# Side-chain edits in a minibinder against citrate lyase holo-[acyl-carrier protein] synthase

The target is citrate lyase holo-[acyl-carrier protein] synthase from Enterococcaceae, possibly a single domain of it. Its site combines a helix bearing hydrophobic and charged side chains, a loop with accessible backbone groups, and a basic region near the C-terminus.

Target sequence: MSEQVFSGAEVSLAEMLETRELRASRQTELLHKWPNASLLLATMNIPGPVKNSVVLSRVFSQMVAQIKEKLTDIHVLYKVEYDFKTGAEFYLLAEVSPVTLKEMMIDLEENFPCGRLFDLDIHYFADGLQSISRQDIDLSPRQCLICQRNAKECGRERRHSVEEMQAKIAEIIDKEK

Starting 72-residue minibinder: GSAELEYFKKLVNYIDTKIFDLDEILTAEEYRQLVDMVKRGEEDPELAKEAKAEMGEKMQELHDYFMNYGSN

Modelled complex:
Amino acid sequence: MSEQVFSGAEVSLAEMLETRELRASRQTELLHKWPNASLLLATMNIPGPVKNSVVLSRVFSQMVAQIKEKLTDIHVLYKVEYDFKTGAEFYLLAEVSPVTLKEMMIDLEENFPCGRLFDLDIHYFADGLQSISRQDIDLSPRQCLICQRNAKECGRERRHSVEEMQAKIAEIIDKEK
Amino acid sequence: GSAELEYFKKLVNYIDTKIFDLDEILTAEEYRQLVDMVKRGEEDPELAKEAKAEMGEKMQELHDYFMNYGSN
Repeated sequence: MSEQVFSGAEVSLAEMLETRELRASRQTELLHKWPNASLLLATMNIPGPVKNSVVLSRVFSQMVAQIKEKLTDIHVLYKVEYDFKTGAEFYLLAEVSPVTLKEMMIDLEENFPCGRLFDLDIHYFADGLQSISRQDIDLSPRQCLICQRNAKECGRERRHSVEEMQAKIAEIIDKEK
Repeated sequence: GSAELEYFKKLVNYIDTKIFDLDEILTAEEYRQLVDMVKRGEEDPELAKEAKAEMGEKMQELHDYFMNYGSN
């Protein structure tokens, strides 16, 4: 049932800001330890105050399994998964170019079950901390779950209600679980 | 009030230390307004009282955006 998707603890803005601070620290610490590696950070983009639940955690774990399968032929230096109430997080360091890793992760986001619910972000060190975007490799920006607009643009304009976005997420999980 | 001022100080620090990308939370103009409100409140407590309603509305807008539309 779709109500099960959003049946977790509510988190505050203060908790979300704190988790973003800790996330940034973890990314920096990991790349300091493996400065020649590419870093994957996997998160889900979930609207509303419930950022995790039993259902969302299971969807997250399924994507982590798909990431590991995709990377079977790649040397993985480190990985860790966290099931926080502020949202599940997965960190992975790999001996692969940032471009290749980004292409593999975009394939998961676009073509695998529930992939559209994920941000699979790639970072690396080159004159400081760098990220790599879809545009950096000549790919279209992420699309909104509900319409054909650029997802970031759609969100900044608040085109869809929280309820509409939550209903679409529940539909995706139900159909693609 | 002073709770709003402390929240805005924390947000400015997060942006300055690149914990958040500016376009994820604020436009460039909103960021300048936020920095100005923080500076006014630190320099003159009476100005902080006068800005309280403006700070409260802005805080609610940022809260709603971050919780519902921004990246997690």

All structures and effects described here are computed rather than measured, resting on a model's assessment of the predicted interface. Each variant is built from and compared with the current lead, initially the starting design. Residues belong to the binder unless identified as the target's.

## Val35→Leu, Gly70→Glu and Ser71→Val

Val35 in helix 2 and Gly70 in the tail have no stable target contact, while Ser71 forms a backbone hydrogen bond to target Arg20. The variant is predicted to improve binding and becomes the current lead.

The pose shifts, Glu70 forms a salt bridge with target Arg20, and Val71 rests against target Ala151. Leu35 has no steady partner in this pose. Charge pairing plausibly helps, although no edit is isolated.

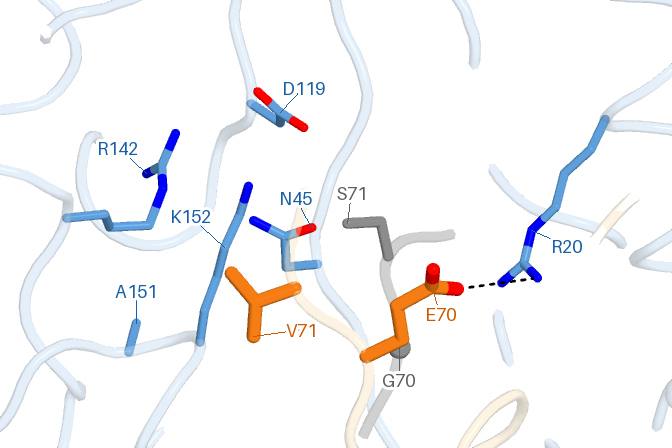
Ser71→Val and Gly70→Glu near target Arg20 and Ala151, with old side chains gray, new ones orange and target residues blue. In every panel, a dashed line is a polar contact in that particular model; the discussion ignores those that don't recur across predictions.

## Ala28→Lys and Gln60→Glu

Neither Ala28 in helix 2 nor Gln60 in helix 4 consistently touches the target. The pair outperforms the current lead in silico and is carried forward.

The new side chains also lack partners, so any effect is probably indirect. Elsewhere, Asp64 gains a salt bridge with target Arg158.

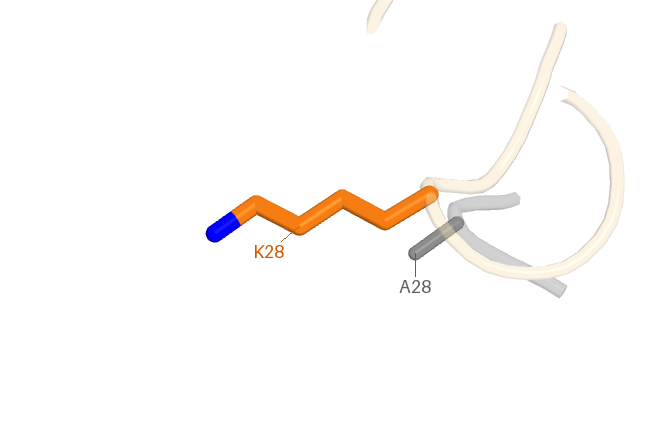
Ala28→Lys, with no target residue close enough to draw.

## Ala3→Glu, Gly41→Leu and Asn68→Asp

Ala3 in helix 1 and Gly41 in helix 2 make no lasting contact. Asn68 in helix 4 hydrogen-bonds to the backbone of target Gly48 and touches target Val162. A large predicted gain follows, and all three edits are kept.

Asp68 preserves those contacts, while Glu3 and Leu41 add none. Asp23 now pairs with target Arg156 and Tyr31 reaches target Leu17 and Arg20, as Tyr7 and Lys10 disengage. This redistribution may underlie the gain.

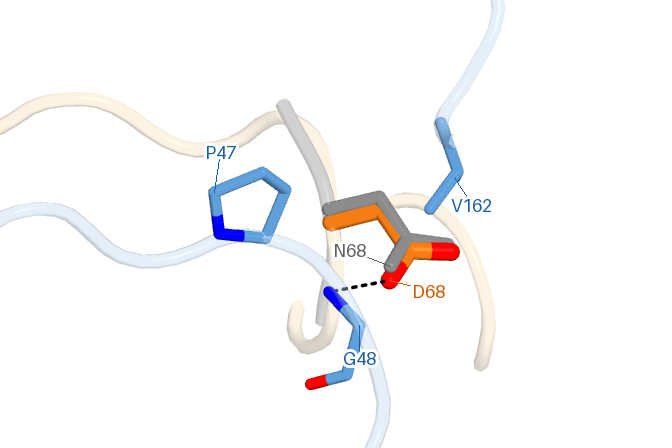
Asn68→Asp beside target Pro47, Gly48 and Val162.

## His63→Tyr, Met67→Gln and Asp68→Tyr

In helix 4, His63 touches target Leu13, Met67 nestles against target Val11, Ser12, Leu13 and Met16, and Asp68 bonds to target Gly48. These edits are predicted to diminish binding and are dropped.

In a shifted pose, Tyr63 still meets target Leu13, Gln67 contacts target Gly48, and Tyr68 lies against the region around target Val162. Losing methionine's hydrophobic packing is a likely cost.

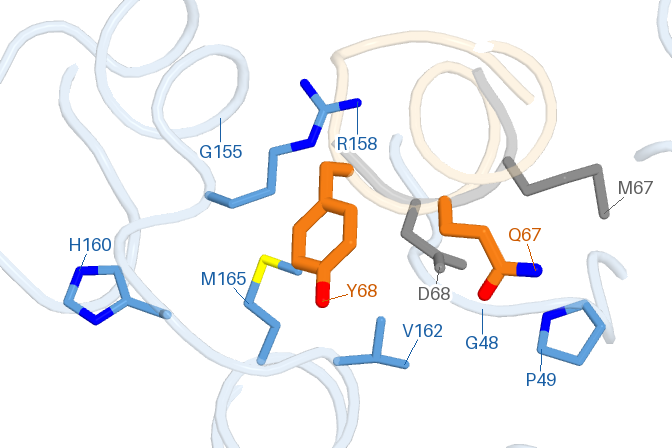
Met67→Gln and Asp68→Tyr with target Gly48, Arg158 and Val162.

## Arg32→Ala, Asp68→Phe and Tyr69→Asp

Arg32 in helix 2 pairs with target Glu21, and Asp68 bonds to target Gly48. Tyr69 in helix 4 lies against target Gly155, Arg158 and Met165 and hydrogen-bonds to the backbone of target His160. The variant is predicted to destabilize the complex severely and is discarded.

The binder cannot be placed reliably. Removing a salt bridge, hydrogen-bonding groups and the ring at position 69 together may leave too little anchoring.

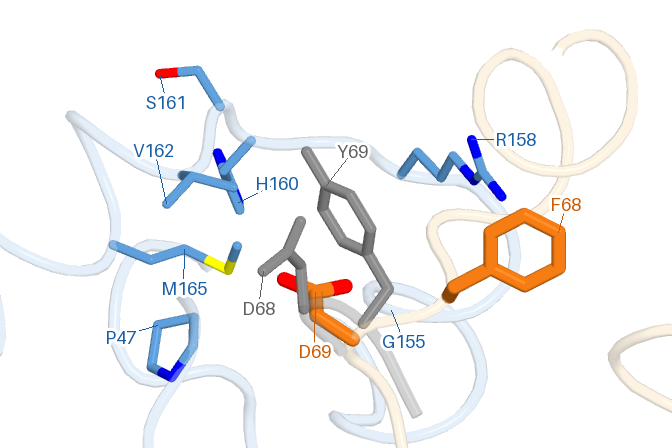
Tyr69→Asp and Asp68→Phe laid onto the earlier pose, near target Arg158, His160 and Met165.

## Arg32→Asn and His63→Phe

Arg32 forms its salt bridge with target Glu21, and His63 leans on target Leu13. The predicted loss is large, so the current lead stands.

Phe63 keeps the leucine contact, but Asn32 only grazes target Glu21, and Asp23 and Tyr31 lose their arginine partners on the target. A short, neutral side chain probably cannot replace Arg32, though Phe63 may also contribute.

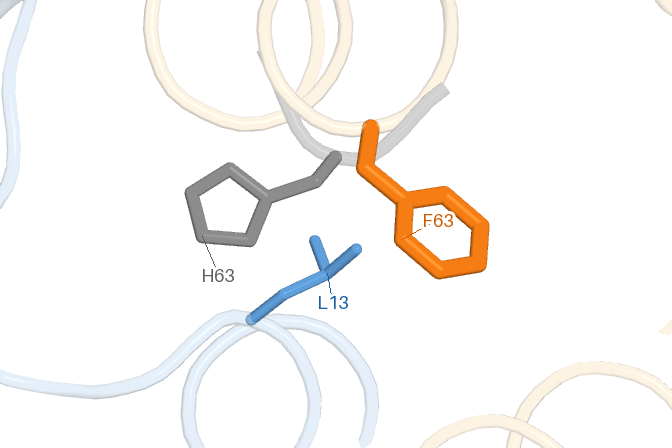
His63→Phe beside target Leu13.

## Asp23→Leu, Leu35→Lys and Asn72→Asp

In the current lead, loop residue Asp23 pairs with target Arg156, Leu35 covers target Ala14, Leu17 and Glu18, and terminal Asn72 hydrogen-bonds to target Arg20. This combination greatly underperforms in silico and is set aside.

Leu23 and Lys35 hold no steady contacts, and Asp72 sits near target Asp119 and Asp121. Repulsion between like charges probably compounds the lost packing and salt bridge.

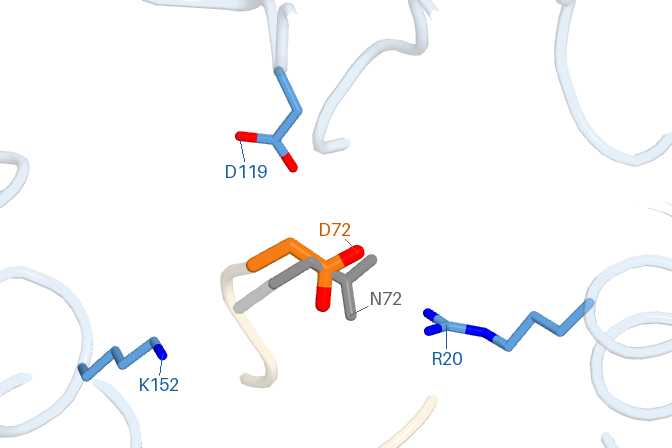
Asn72→Asp with target Arg20, Asp119 and Lys152.

## Asp68→Ala and Tyr69→Phe

Asp68 and Tyr69 hydrogen-bond to the target backbone at Gly48 and His160, respectively. Replacing them is predicted to impair binding, and neither edit is kept.

The binder shifts, with Ala68 against target Arg158 and Phe69 among target Asn45, Pro47, Leu145, Met165 and Ile169. Neither side chain can make the former bonds, and the new packing apparently does not compensate.

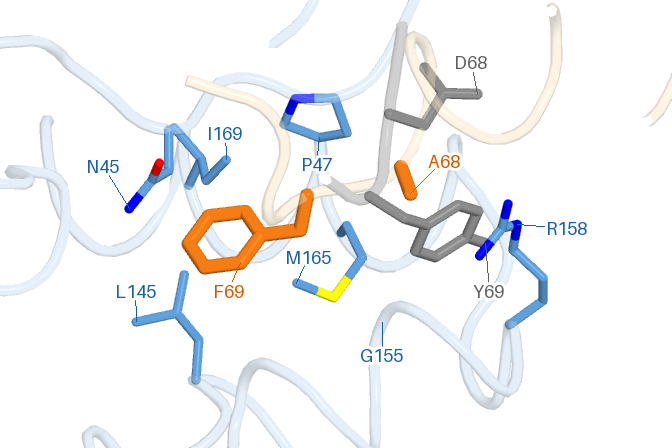
Tyr69→Phe and Asp68→Ala near target Pro47, Arg158 and Met165, with the old binder laid onto the new pose.

## Asp23→Tyr and Leu35→Arg

Asp23 engages target Arg156, while Leu35 sits on the patch around target Leu17. The result is a large predicted loss, leaving the current lead unchanged.

No dependable pose emerges. Tyrosine removes a complementary charge and arginine brings charge to a largely nonpolar contact, so either could be responsible.

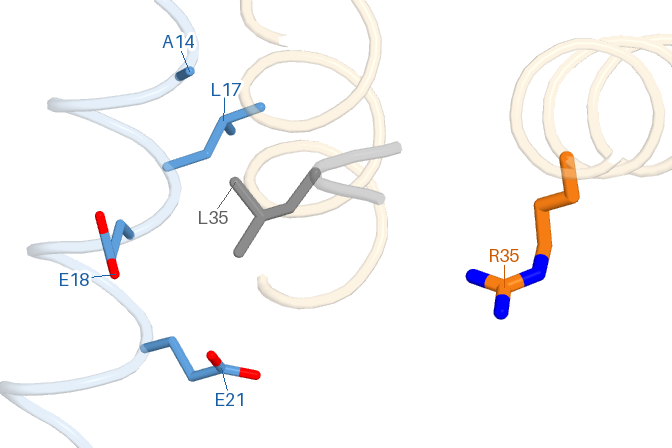
Leu35→Arg laid onto the earlier pose, near target Ala14, Leu17, Glu18 and Glu21.

## Asp68→Asn and Tyr69→Asn

Asp68 contacts target Gly48 and Val162, and Tyr69 spans target Gly155, Arg158, His160 and Met165. The edits are predicted to diminish binding sharply and are not retained.

The binder's placement is uncertain. Because Asn68 makes the same contacts as aspartate in earlier designs, loss of the aromatic ring is the likelier cause, though the lost charge may also matter.

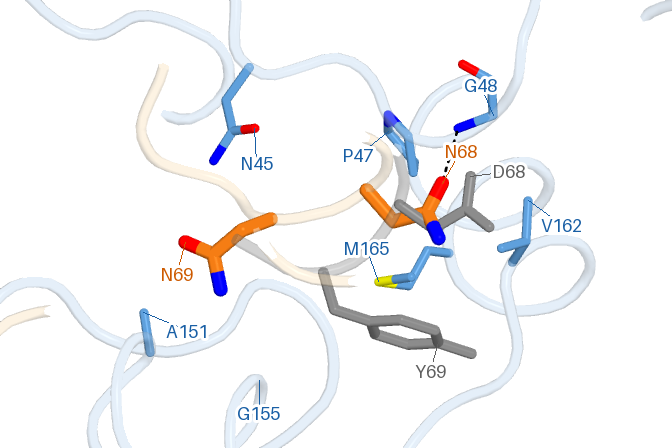
Tyr69→Asn and Asp68→Asn with target Gly48, Gly155 and Met165.

## Phe20→Tyr, Glu24→Asp and Asn72→Asp

Phe20 in helix 1 brushes target Arg156 and Arg158, loop residue Glu24 has no stable partner, and Asn72 bonds to target Arg20. The variant underperforms by a wide margin in silico and is dropped.

No reliable pose is available to explain this. Asp72 again accompanies a large loss, consistent with repulsion from the target's aspartates but not proof of it.

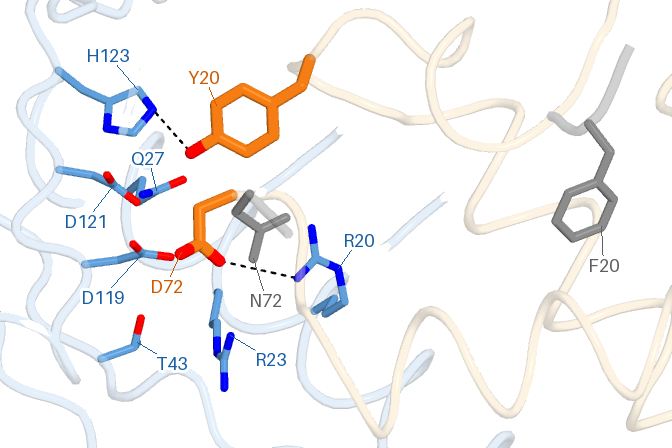
Asn72→Asp and Phe20→Tyr with target Arg20, Asp119 and Asp121.

## Asp16→His

Asp16 in helix 1 makes no persistent target contact. Histidine here is predicted to boost binding, and the variant becomes the current lead.

His16 likewise has no partner. Elsewhere, Asp23 gains a salt bridge with target Lys152 and Lys28 meets target Ser25, while Lys39 loses its pairing with target Glu18. The benefit belongs to this edit, but the contacts do not clearly explain it.

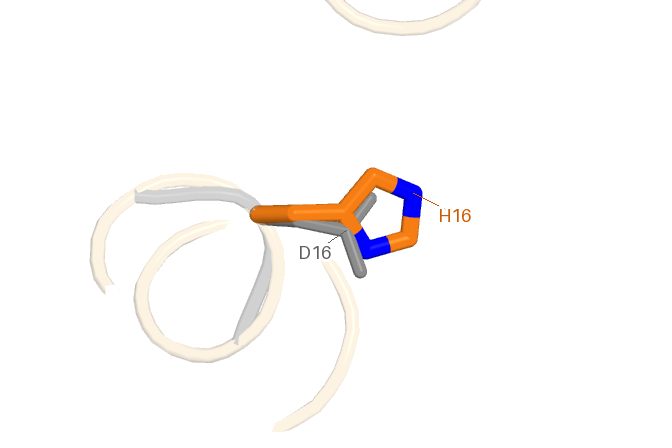
Asp16→His, with the old binder laid onto the new pose and no target residue near enough to draw.

## Leu34→Ala and Asp68→Asn

Leu34 in helix 2 presses against target Leu17, and Asp68 contacts target Gly48 and Val162. Together the edits give a predicted loss and are not adopted.

Asn68 preserves both contacts, whereas Ala34 scarcely reaches the leucine. Reduced hydrophobic packing is a plausible cause, although Met67 also loses its backbone bond to target Gly48.

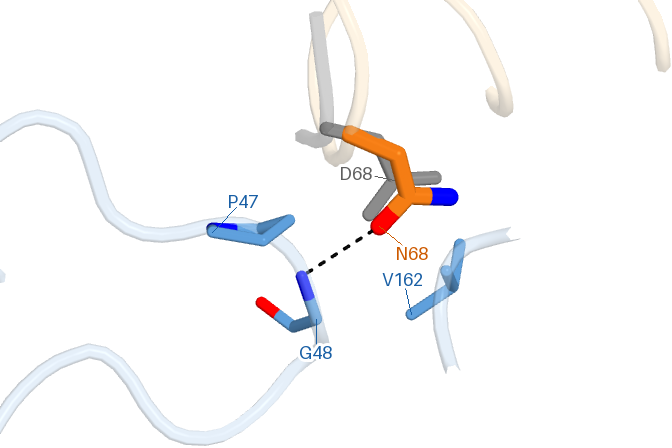
Asp68→Asn beside target Pro47, Gly48 and Val162.

## Ile19→Phe, Phe20→Asp and Glu61→Gly

In helix 1, Ile19 skims target Arg156 and Phe20 rests on it, while Glu61 in helix 4 lightly contacts target Arg158. The set is predicted to impair binding greatly and is discarded.

The pose changes, leaving Phe19 and Asp20 without steady partners, while Gly61 makes a backbone hydrogen bond to target Arg158. Lost aromatic packing and glycine's tendency to loosen helices may both contribute.

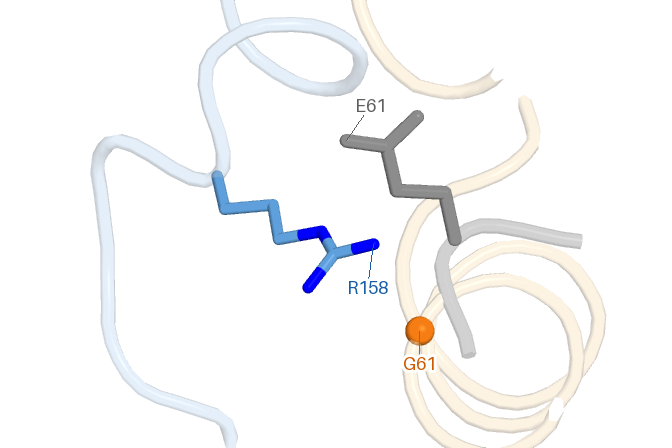
Glu61→Gly beside target Arg158.

## Met67→Asn

Met67 fits against target Val11, Ser12, Leu13 and Met16, and its backbone bonds to target Gly48 and Lys51. This single edit is predicted to destabilize the complex strongly, so methionine stays.

Asn67 retains only the bond to target Lys51. A short polar amide appears unable to fill the mostly hydrophobic niche.

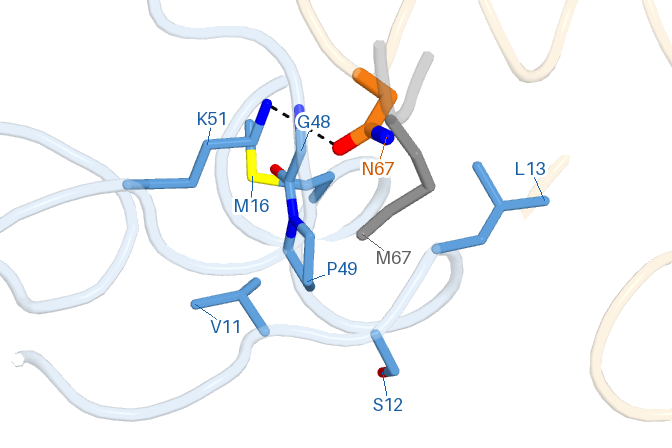
Met67→Asn among target Val11, Leu13, Met16, Gly48 and Lys51.

## Arg32→Gln, Leu35→Val and Val71→Ser

Arg32 pairs with target Glu21, Leu35 covers target Ala14, Leu17 and Glu18, and Val71 makes glancing contacts around target Ala151. In silico the variant underperforms the current lead, which is retained.

Gln32 touches target Glu21 without a salt bridge, Val35 no longer reaches target Ala14, and Ser71 regains its backbone bond to target Arg20. Reduced charge pairing and coverage along helix 2 may account for the loss.

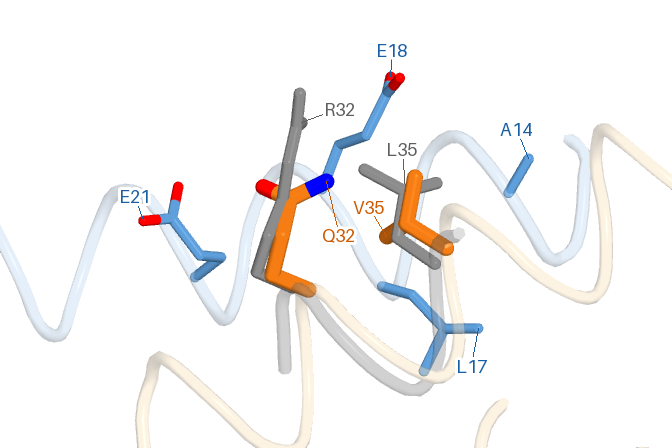
Leu35→Val and Arg32→Gln with target Ala14, Leu17, Glu18 and Glu21.

## Met67→Glu

Met67 occupies the niche lined by target Val11, Leu13 and Met16. Glutamate brings a large predicted loss and is rejected.

The model finds no trustworthy pose. Since glutamate approaches methionine in length, the probable penalty is burying a charge against nonpolar side chains.

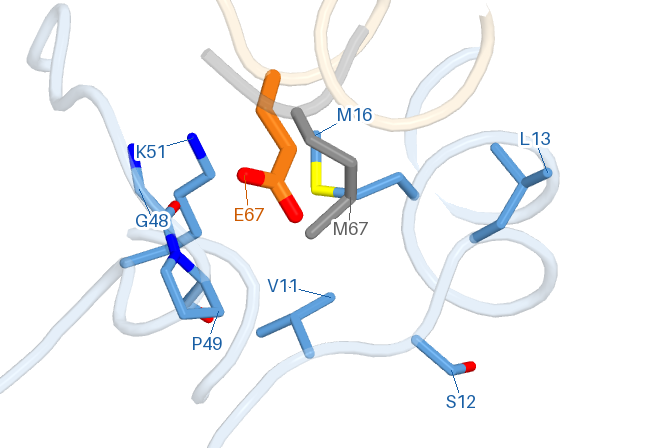
Met67→Glu with target Val11, Leu13, Met16 and Lys51.

## The resulting design and what the target favors

The best design is the Asp16→His variant, which also carries Ala3→Glu, Ala28→Lys, Val35→Leu, Gly41→Leu, Gln60→Glu, Asn68→Asp, Gly70→Glu and Ser71→Val. It far outperforms the starting design in silico, and its interface is predicted with confidence.

Final sequence: GSEELEYFKKLVNYIHTKIFDLDEILTKEEYRQLLDMVKRLEEDPELAKEAKAEMGEKMEELHDYFMDYEVN

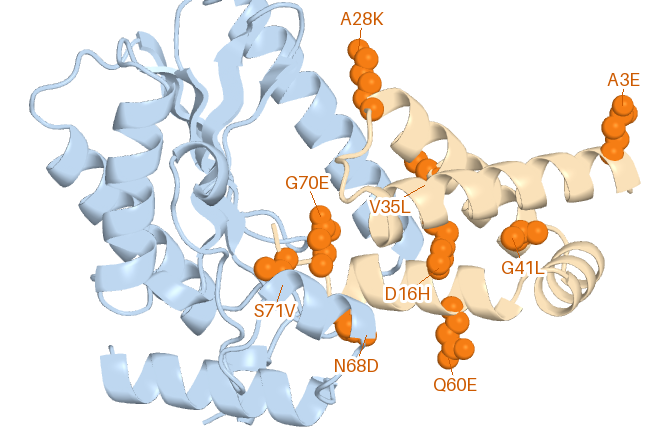
The whole final complex, with the target pale blue, the binder pale orange and side chains that differ from the start as orange spheres.

The predictions favor an interface carried by helices 2 and 4. The clearest preference is for a long nonpolar side chain at position 67, where single edits support methionine against target Val11, Leu13 and Met16. Combined edits suggest a small hydrogen-bonding residue at 68 for target Gly48, and tyrosine at 69 for both packing and a bond to target His160. Leu34, Leu35, His63 and Phe66 cover the target's Leu13, Ala14 and Leu17.

Around this core, the favored design matches charges: Asp23 with target Lys152 and Arg156, Arg32 with target Glu21, Asp64 with target Arg158, and Glu70 with target Arg20. Positions without direct contact, such as 16, can matter too. The predictions disfavor polar or charged replacements at 67 and, less certainly because those edits come in groups, smaller residues at 34 or 35, positive charge at 35, neutral residues at 23 or 32, loss of Tyr69, and aspartate at 72 near the target's Asp119 and Asp121.